The target is a calcineurin-like phosphoesterase domain-containing protein from Bacillota.

Target sequence: MIFAIGDLHFDNTGEKPMDIFGENWINHEGKIIDSWKSIIKEDDLVLLAGDTSWALKLEDAYEDLLKIDELPGEKIIIKGNHDYWWNSLRKLNNLELETIKFLQNNSFIYNNIGIVGTRGWSAIDSNIADEKDYKVFNRELNRLRLSLDSLKEDVEKILAILHYPPFNPDLSSNEFIDIMKEYNVDICIYGHLHSGGHKYAVEGIVEGINIHCISSDYIDFVPKKIL

Starting minibinder sequence: MSRFKSDNLFDDGLSLEEQYERNKRKLRRNPKGKKILAELMAAIDEKKASDMREFFAVMGLLDQVEGDTEEELRKKVRMVRN

Modelled complex:
Amino acid sequence: MIFAIGDLHFDNTGEKPMDIFGENWINHEGKIIDSWKSIIKEDDLVLLAGDTSWALKLEDAYEDLLKIDELPGEKIIIKGNHDYWWNSLRKLNNLELETIKFLQNNSFIYNNIGIVGTRGWSAIDSNIADEKDYKVFNRELNRLRLSLDSLKEDVEKILAILHYPPFNPDLSSNEFIDIMKEYNVDICIYGHLHSGGHKYAVEGIVEGINIHCISSDYIDFVPKKIL
Amino acid sequence: MSRFKSDNLFDDGLSLEEQYERNKRKLRRNPKGKKILAELMAAIDEKKASDMREFFAVMGLLDQVEGDTEEELRKKVRMVRN
């Protein structure tokens, strides 16, 4: 089985940053851990769609990653926009973790399902965006292509993980959807949207792609079965 | 001057401090964000909130401005005060 959840926002430092986003975040780590243990088996795969830990440094994030490593199942993690601890894959892959794999410019295969993805970026709003936003957006498009191109074997289905929604503010599809359509991606998951942003979540079939929003508060802190 | 300690640079070579300042500039460009940022900064000064709560509030607020109502955003500012 393949499950997904994004935006765990674990915080071992005790600064409680998620309480600034609402009362439903109280004990969110406990809610996630309990639901995960109740539904996930050791041979399942859990896709983590970014914003996994608020840690600023890798050594602090390692404590949060150890909590996740102890949970049932295999995990594949992408970088979100608040994963400040993220490092090169070489450094991440040298961590002493048993069940966690890191997805950046690469891909994985699980039961003939190709797993690809990148962080993505927010759609460009010319009123707010600066030149660096355009550069990051285009770089993330290229990273999605790199991940898709790295899939060298035939697979039954392709599942793409994004942190950001692949949609414009008016909910029309953006260039990330265009790339996924070009590569015949079957399923796309994304997170990022919280609280009032949930009203902008797009789900269902878009351009032949089955779309899921799996930010943690959107799915009530329970990993969602995707396949 | 290491208010926000990290060894890592962001994708475009910005330090955490540079990204924090960039997020504040983006909030000032958004009329709703501008008002809420001003209230956040006043609340931080009044309560002497920790550098970490200020950092997380500023970094997270930009994500919320397009989605949340003004009342929802003000609740987040009040939570920084505590």

All structures and effects on binding described here are computed predictions rather than measurements.

The first candidate, Arg22Tyr+Lys26His+Glu66Tyr, is predicted to compromise affinity for the target severely. In the starting design, Arg22 in the binder's first helix forms salt bridges with target Asp130 and Asp133, and Lys26, a turn further on, also pairs with Asp133. Binder Glu66, in the third helix, only grazes target Ile128 and Tyr200. The variant cannot be placed reliably on the target. Tyrosine and a mostly neutral histidine are probably poor substitutes for positive charges facing an acidic patch, although the three mutations cannot be judged separately. The starting design remains the running best.

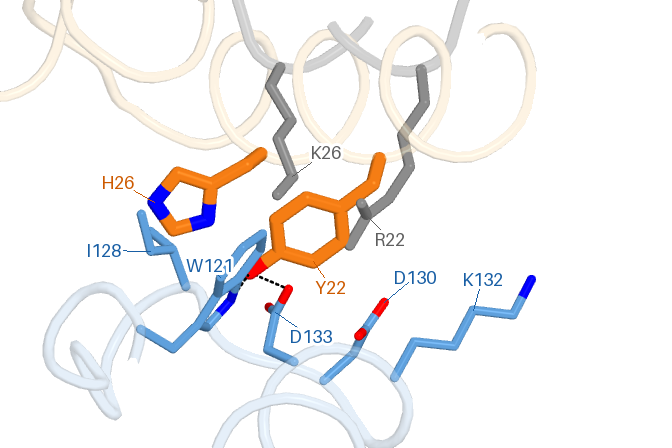
Arg22Tyr and Lys26His near target Asp130, Lys132 and Asp133, with old side chains in gray, new ones in orange and target residues in blue. Here and below, any dashes link polar atoms that lie close in one sampled model; the discussion ignores those that don't recur across predictions.

Against the running best, Asp12Ser is predicted to leave the design a far poorer binder. Asp12 lies in the loop before the binder's first helix and rests against target Lys132, whereas the serine variant has no dependable bound structure. Serine is shorter and uncharged, so the loss may reflect the value of a carboxylate beside a basic part of the target. The mutation is not kept.

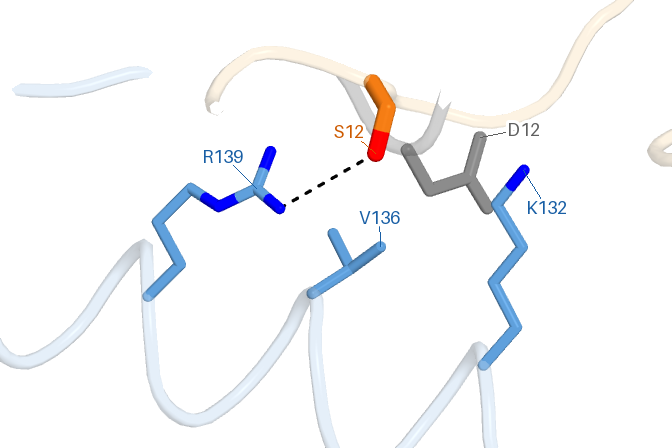
Asp12Ser with target Lys132, Val136 and Arg139.

The next change is Phe56Leu, and the binder's modelled hold on the target becomes much looser. Binder Phe56 projects from the third helix onto target Pro17 and Trp54, while the contacts of the leucine cannot be assigned with confidence. Because leucine is also hydrophobic, the result suggests that this surface needs the size and flat face of an aromatic ring, which suit both proline and tryptophan as partners. Phe56 stays.

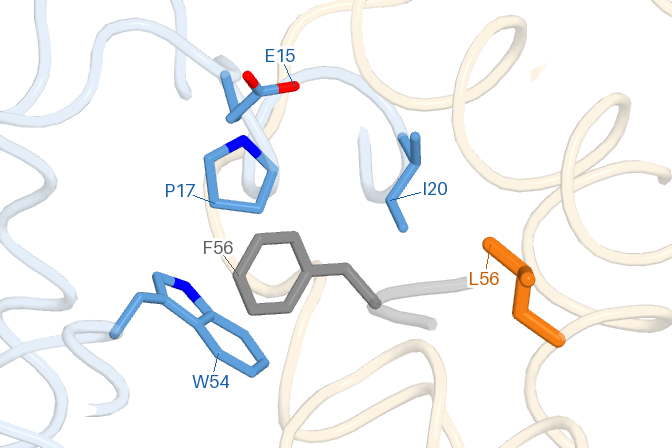
Phe56Leu, laid onto the earlier design's pose, with target Glu15, Pro17, Ile20 and Trp54.

If Asp12Leu+Leu16Gln+Phe56Asp is made in this binder, predicted binding goes down sharply. The combination removes the charge beside target Lys132, puts a polar amide where Leu16 of the binder's first helix meets target Leu56 and Tyr84, and replaces the ring on target Pro17 and Trp54 with a carboxylate. No trustworthy complex emerges, and the candidate is set aside. Positions 12 and 56 are each sensitive on their own, so the outcome says little about Leu16Gln.

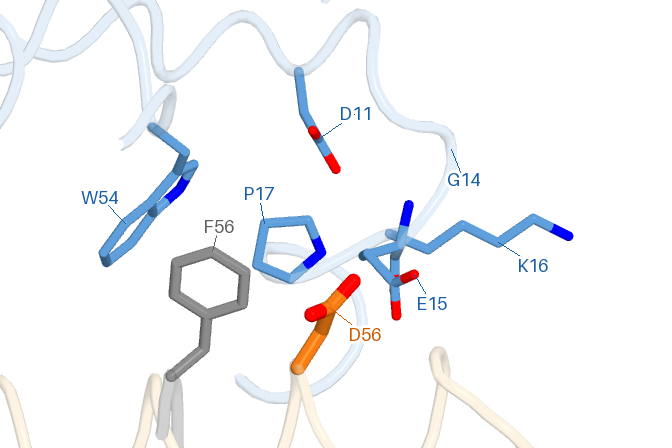
Phe56Asp, laid onto the earlier design's pose, with target residues including Glu15, Lys16, Pro17 and Trp54.

The Met79Glu mutation is expected to compromise affinity heavily. Met79, in the binder's fourth helix, lies against target Asp19. Where the glutamate would sit is uncertain, but a plausible explanation is that it brings a negative charge close to that aspartate, replacing a neutral contact with a repulsive one. The running best is unchanged.

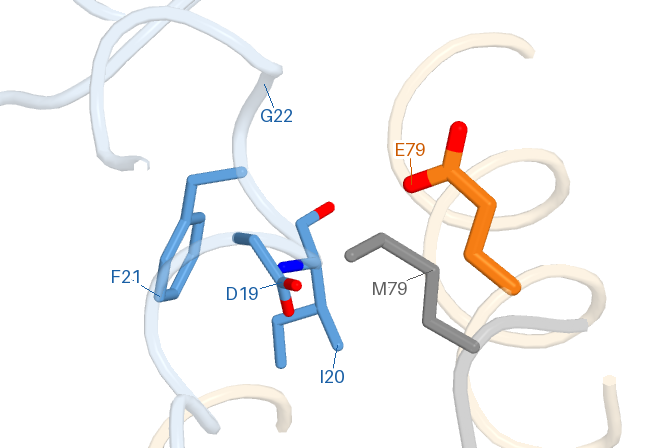
Met79Glu with target Asp19, Ile20, Phe21 and Gly22.

Against the running best, Phe10Trp+Asp11Gln+Asn30Ile is predicted to yield a poorer binder. All three positions lie in binder loops. Phe10 contacts target Tyr84, Asp11 forms salt bridges with target Lys79, Arg119 and Arg143, and Asn30 makes only glancing contact with target Ile128. The variant's binding mode is unresolved. Neutralizing the aspartate within such a basic cluster is a likely cost, though the bulkier tryptophan or the isoleucine could also contribute. None of these mutations is carried forward.

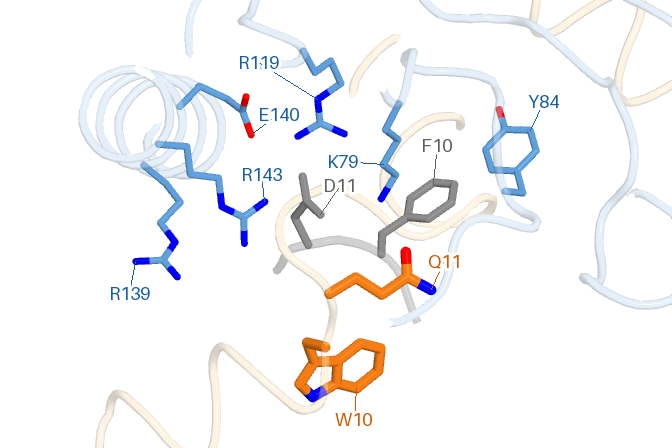
Asp11Gln and Phe10Trp with target residues including Lys79, Tyr84, Arg119 and Arg143.

With the change Phe55Asp+Met59Leu+Asp63His, the binder's computed hold is far looser. These residues run along one face of its third helix. Phe55 sits against target Leu56 and Tyr84, Met59 also touches Tyr84, and Asp63 hydrogen-bonds to target Asn81 and His82 while contacting His192. The new contacts cannot be established. A charge on the hydrophobic patch and disruption of the hydrogen bonds are both credible causes, and the starting design still stands.

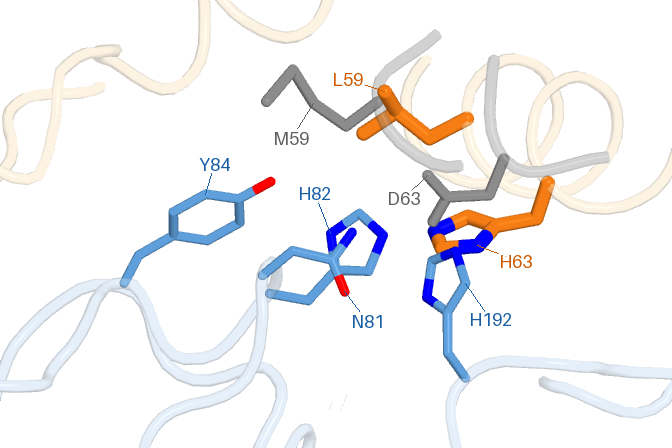
Asp63His and Met59Leu with target Asn81, His82, Tyr84 and His192.

If Asp11Pro is introduced alone, binding is predicted to go down. Proline cannot reproduce the salt bridges from this binder loop to target Lys79, Arg119 and Arg143, and the variant settles into no convincing bound arrangement. Proline also restricts the backbone, but what it shares with the earlier glutamine is the absence of negative charge, which is the simplest explanation covering both. Asp11 is retained.

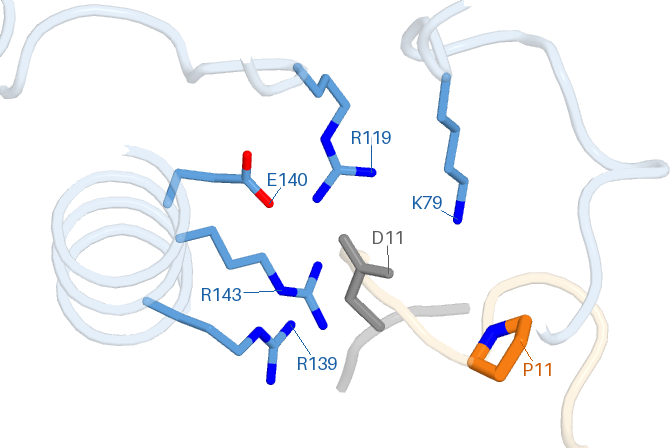
Asp11Pro with target Lys79, Arg119, Arg139, Glu140 and Arg143.

The Leu73Phe mutation compromises predicted affinity. Leu73, in the binder's fourth helix, has no consistent contact with the target, and the variant's placement is uncertain, so the contacts do not explain the result. The larger ring might disturb the packing of the binder's own helices. The mutation is dropped.

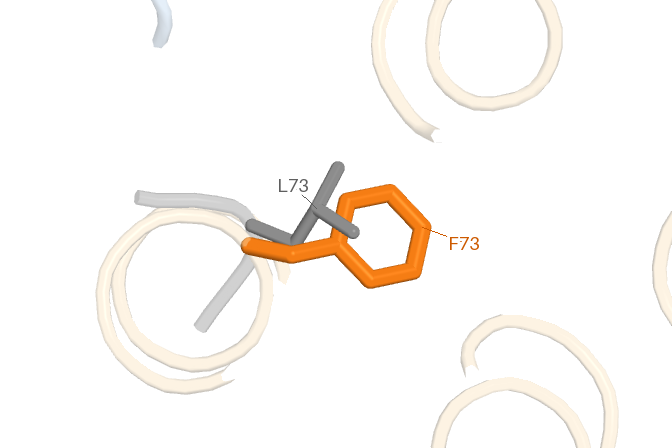
Leu73Phe in the binder, with no target residue close enough to be drawn.

Against the running best, Met52Asp+Gln64Tyr+Met79Arg is predicted to make a far better binder. In the third helix, Gln64 touches target Phe21, whereas Tyr64 keeps that contact and extends to target His194 and Ser195. In the fourth, Arg79 exchanges the methionine's contact with target Asp19 for one with Ile20, including a hydrogen bond to its backbone. Binder Asp52 gives up the contacts of Met52 with target Glu15 and Leu56 and finds no lasting replacement.

Elsewhere, binder Arg53 gains a contact with target Ile20, binder Asp68 a hydrogen bond to target Ser195, and binder Lys76 one to the backbone of target Phe21. The broader reach of the tyrosine and the arginine's hydrogen bond could both help, but no single mutation can be credited. All three are carried forward in the new running best.

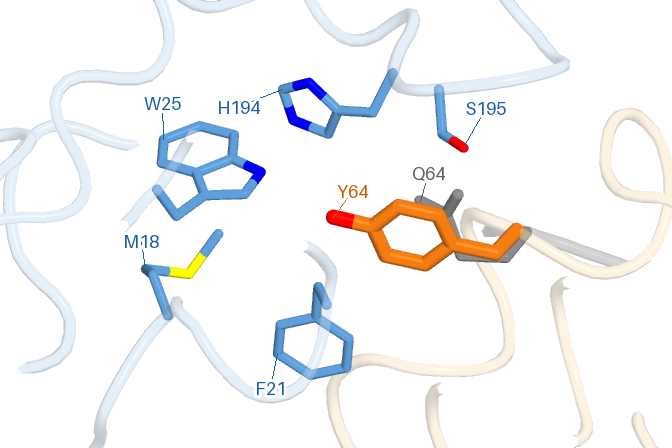
Gln64Tyr with target Met18, Phe21, Trp25, His194 and Ser195.

The change Phe56Glu, made on this background, gives a much looser predicted hold. In the running best, binder Phe56 nestles among target Lys16, Pro17, Ile20, Phe21 and Trp54, while the glutamate variant has no reliable docked position. Burying a carboxylate in this largely nonpolar site is probably costly. Together with the leucine and aspartate candidates, the result points to a need for the ring, and Phe56 is kept.

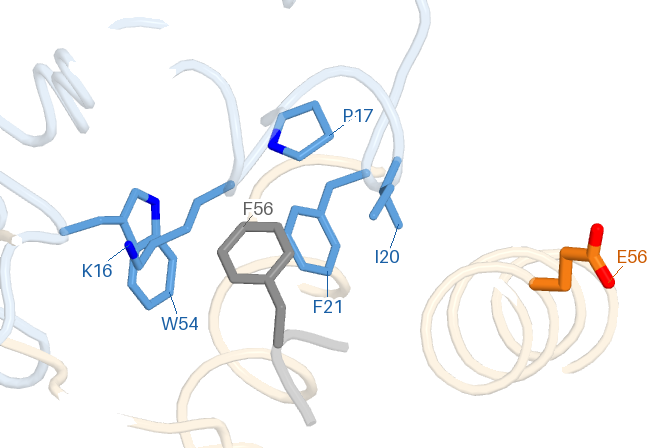
Phe56Glu, laid onto the earlier design's pose, with target Lys16, Pro17, Ile20, Phe21 and Trp54.

If Lys76Ile is made in the running best, modelled binding goes up. Lys76, in the binder's fourth helix, lies against target Phe21 and hydrogen-bonds to its backbone, and isoleucine keeps only the packing. The hydrogen bond from binder Arg29 to the backbone of target Ala129 also disappears, as does the contact of binder Arg53 with target Ile20. The contacts alone therefore do not account for the gain. A branched hydrocarbon may simply be cheaper to bury beside an aromatic ring than a charged lysine. Ile76 joins the running best.

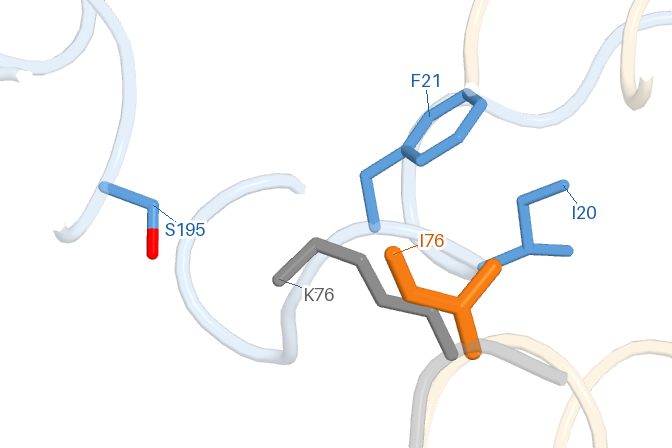
Lys76Ile with target Ile20, Phe21 and Ser195.

The Arg53Phe mutation is predicted to boost affinity. In the running best, Arg53 of the binder's third helix donates a hydrogen bond to the backbone of target Glu15. Phenylalanine gives this up and lies against target Pro17 and Ile20, while binder Tyr64 gains a hydrogen bond to target Trp25. The new ring probably extends the hydrophobic cover that binder Phe56 provides over the same stretch of the target. This candidate becomes the running best.

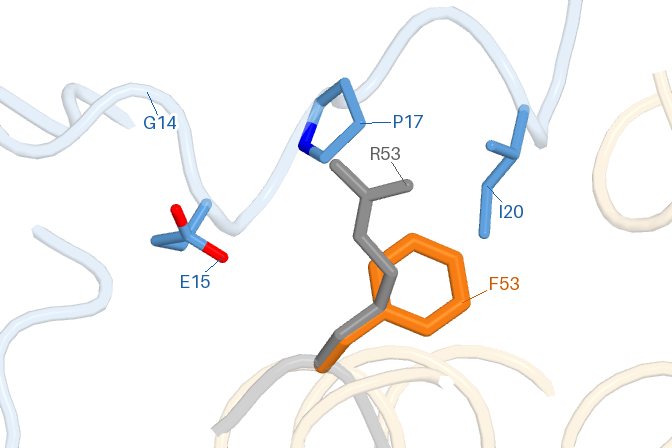
Arg53Phe with target Gly14, Glu15, Pro17 and Ile20.

Against the running best, Tyr64Trp is predicted to leave binding essentially unchanged. Binder Tyr64 contacts target Phe21, His194 and Ser195 and hydrogen-bonds to Trp25. Tryptophan preserves that packing and also lies against target Met18 and Trp25, but lacks the hydrogen bond. The added surface may roughly offset the lost polar interaction, suggesting that the site accepts either ring. Tyr64 remains.

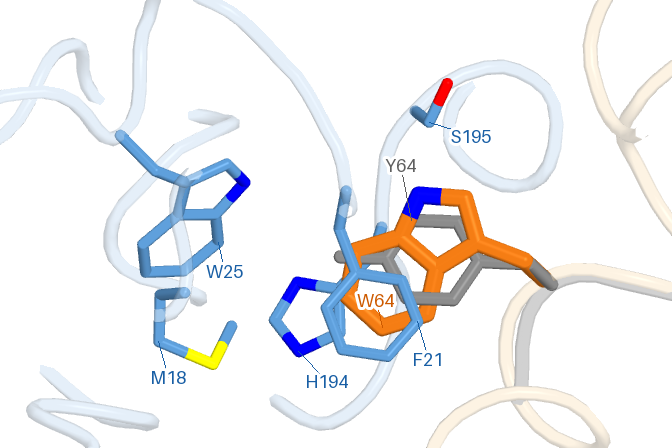
Tyr64Trp with target Met18, Phe21, Trp25, His194 and Ser195.

With the change Asn82Arg, the computed hold is neither appreciably tighter nor looser. Asn82, at the binder's C terminus, has no persistent partner on the target, and arginine merely brushes target Glu23. Although the charges are complementary, so light a contact at a presumably mobile chain end is likely to be worth little. The mutation is not adopted.

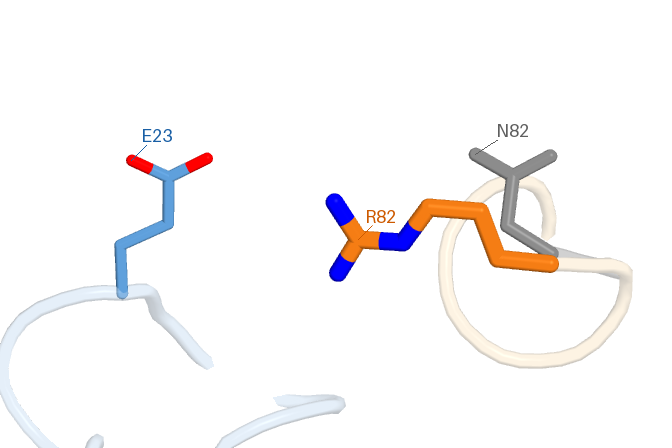
Asn82Arg with target Glu23.

The best design overall carries Met52Asp+Arg53Phe+Gln64Tyr+Lys76Ile+Met79Arg. It is predicted to bind far better than the starting design, and its interface is modelled with confidence.

Final sequence: MSRFKSDNLFDDGLSLEEQYERNKRKLRRNPKGKKILAELMAAIDEKKASDDFEFFAVMGLLDYVEGDTEEELRKIVRRVRN

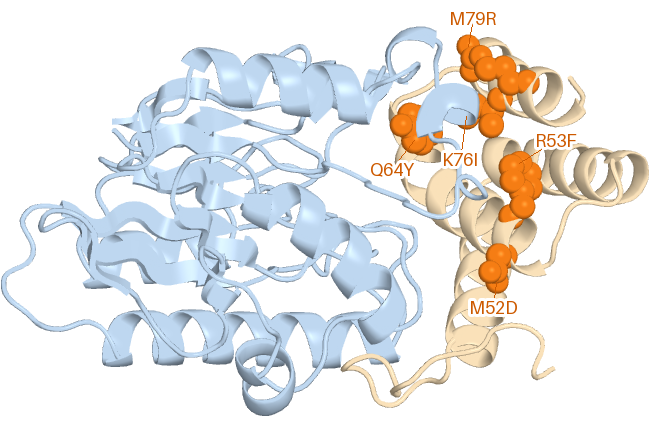
The whole final complex, with the target in pale blue, the binder in pale orange and the side chains that differ from the start as orange spheres.

The predictions favor a binder that covers the target's nonpolar surface around Pro17, Ile20, Phe21 and Trp54, using phenylalanine at binder positions 53 and 56 and isoleucine at 76. Tyrosine and tryptophan serve about equally at binder position 64, spanning target Phe21, His194 and Ser195. Arginine at binder position 79 suits the backbone of target Ile20, although its separate contribution is unknown. Binder Phe10, Leu16, Phe55 and Met59 form another hydrophobic group around target Tyr84, and appear worth preserving on the evidence of combined mutations only.

The predictions also favor matched charges: aspartate at binder position 11 for target Lys79, Arg119, Arg139 and Arg143, aspartate at 12 beside target Lys132 and Arg139, and probably basic residues at 22 and 26 opposite target Asp130 and Asp133. In the binder, they argue against removing these charges, replacing the ring at 56 with a smaller or acidic side chain, placing glutamate at 79, or enlarging Leu73 to phenylalanine.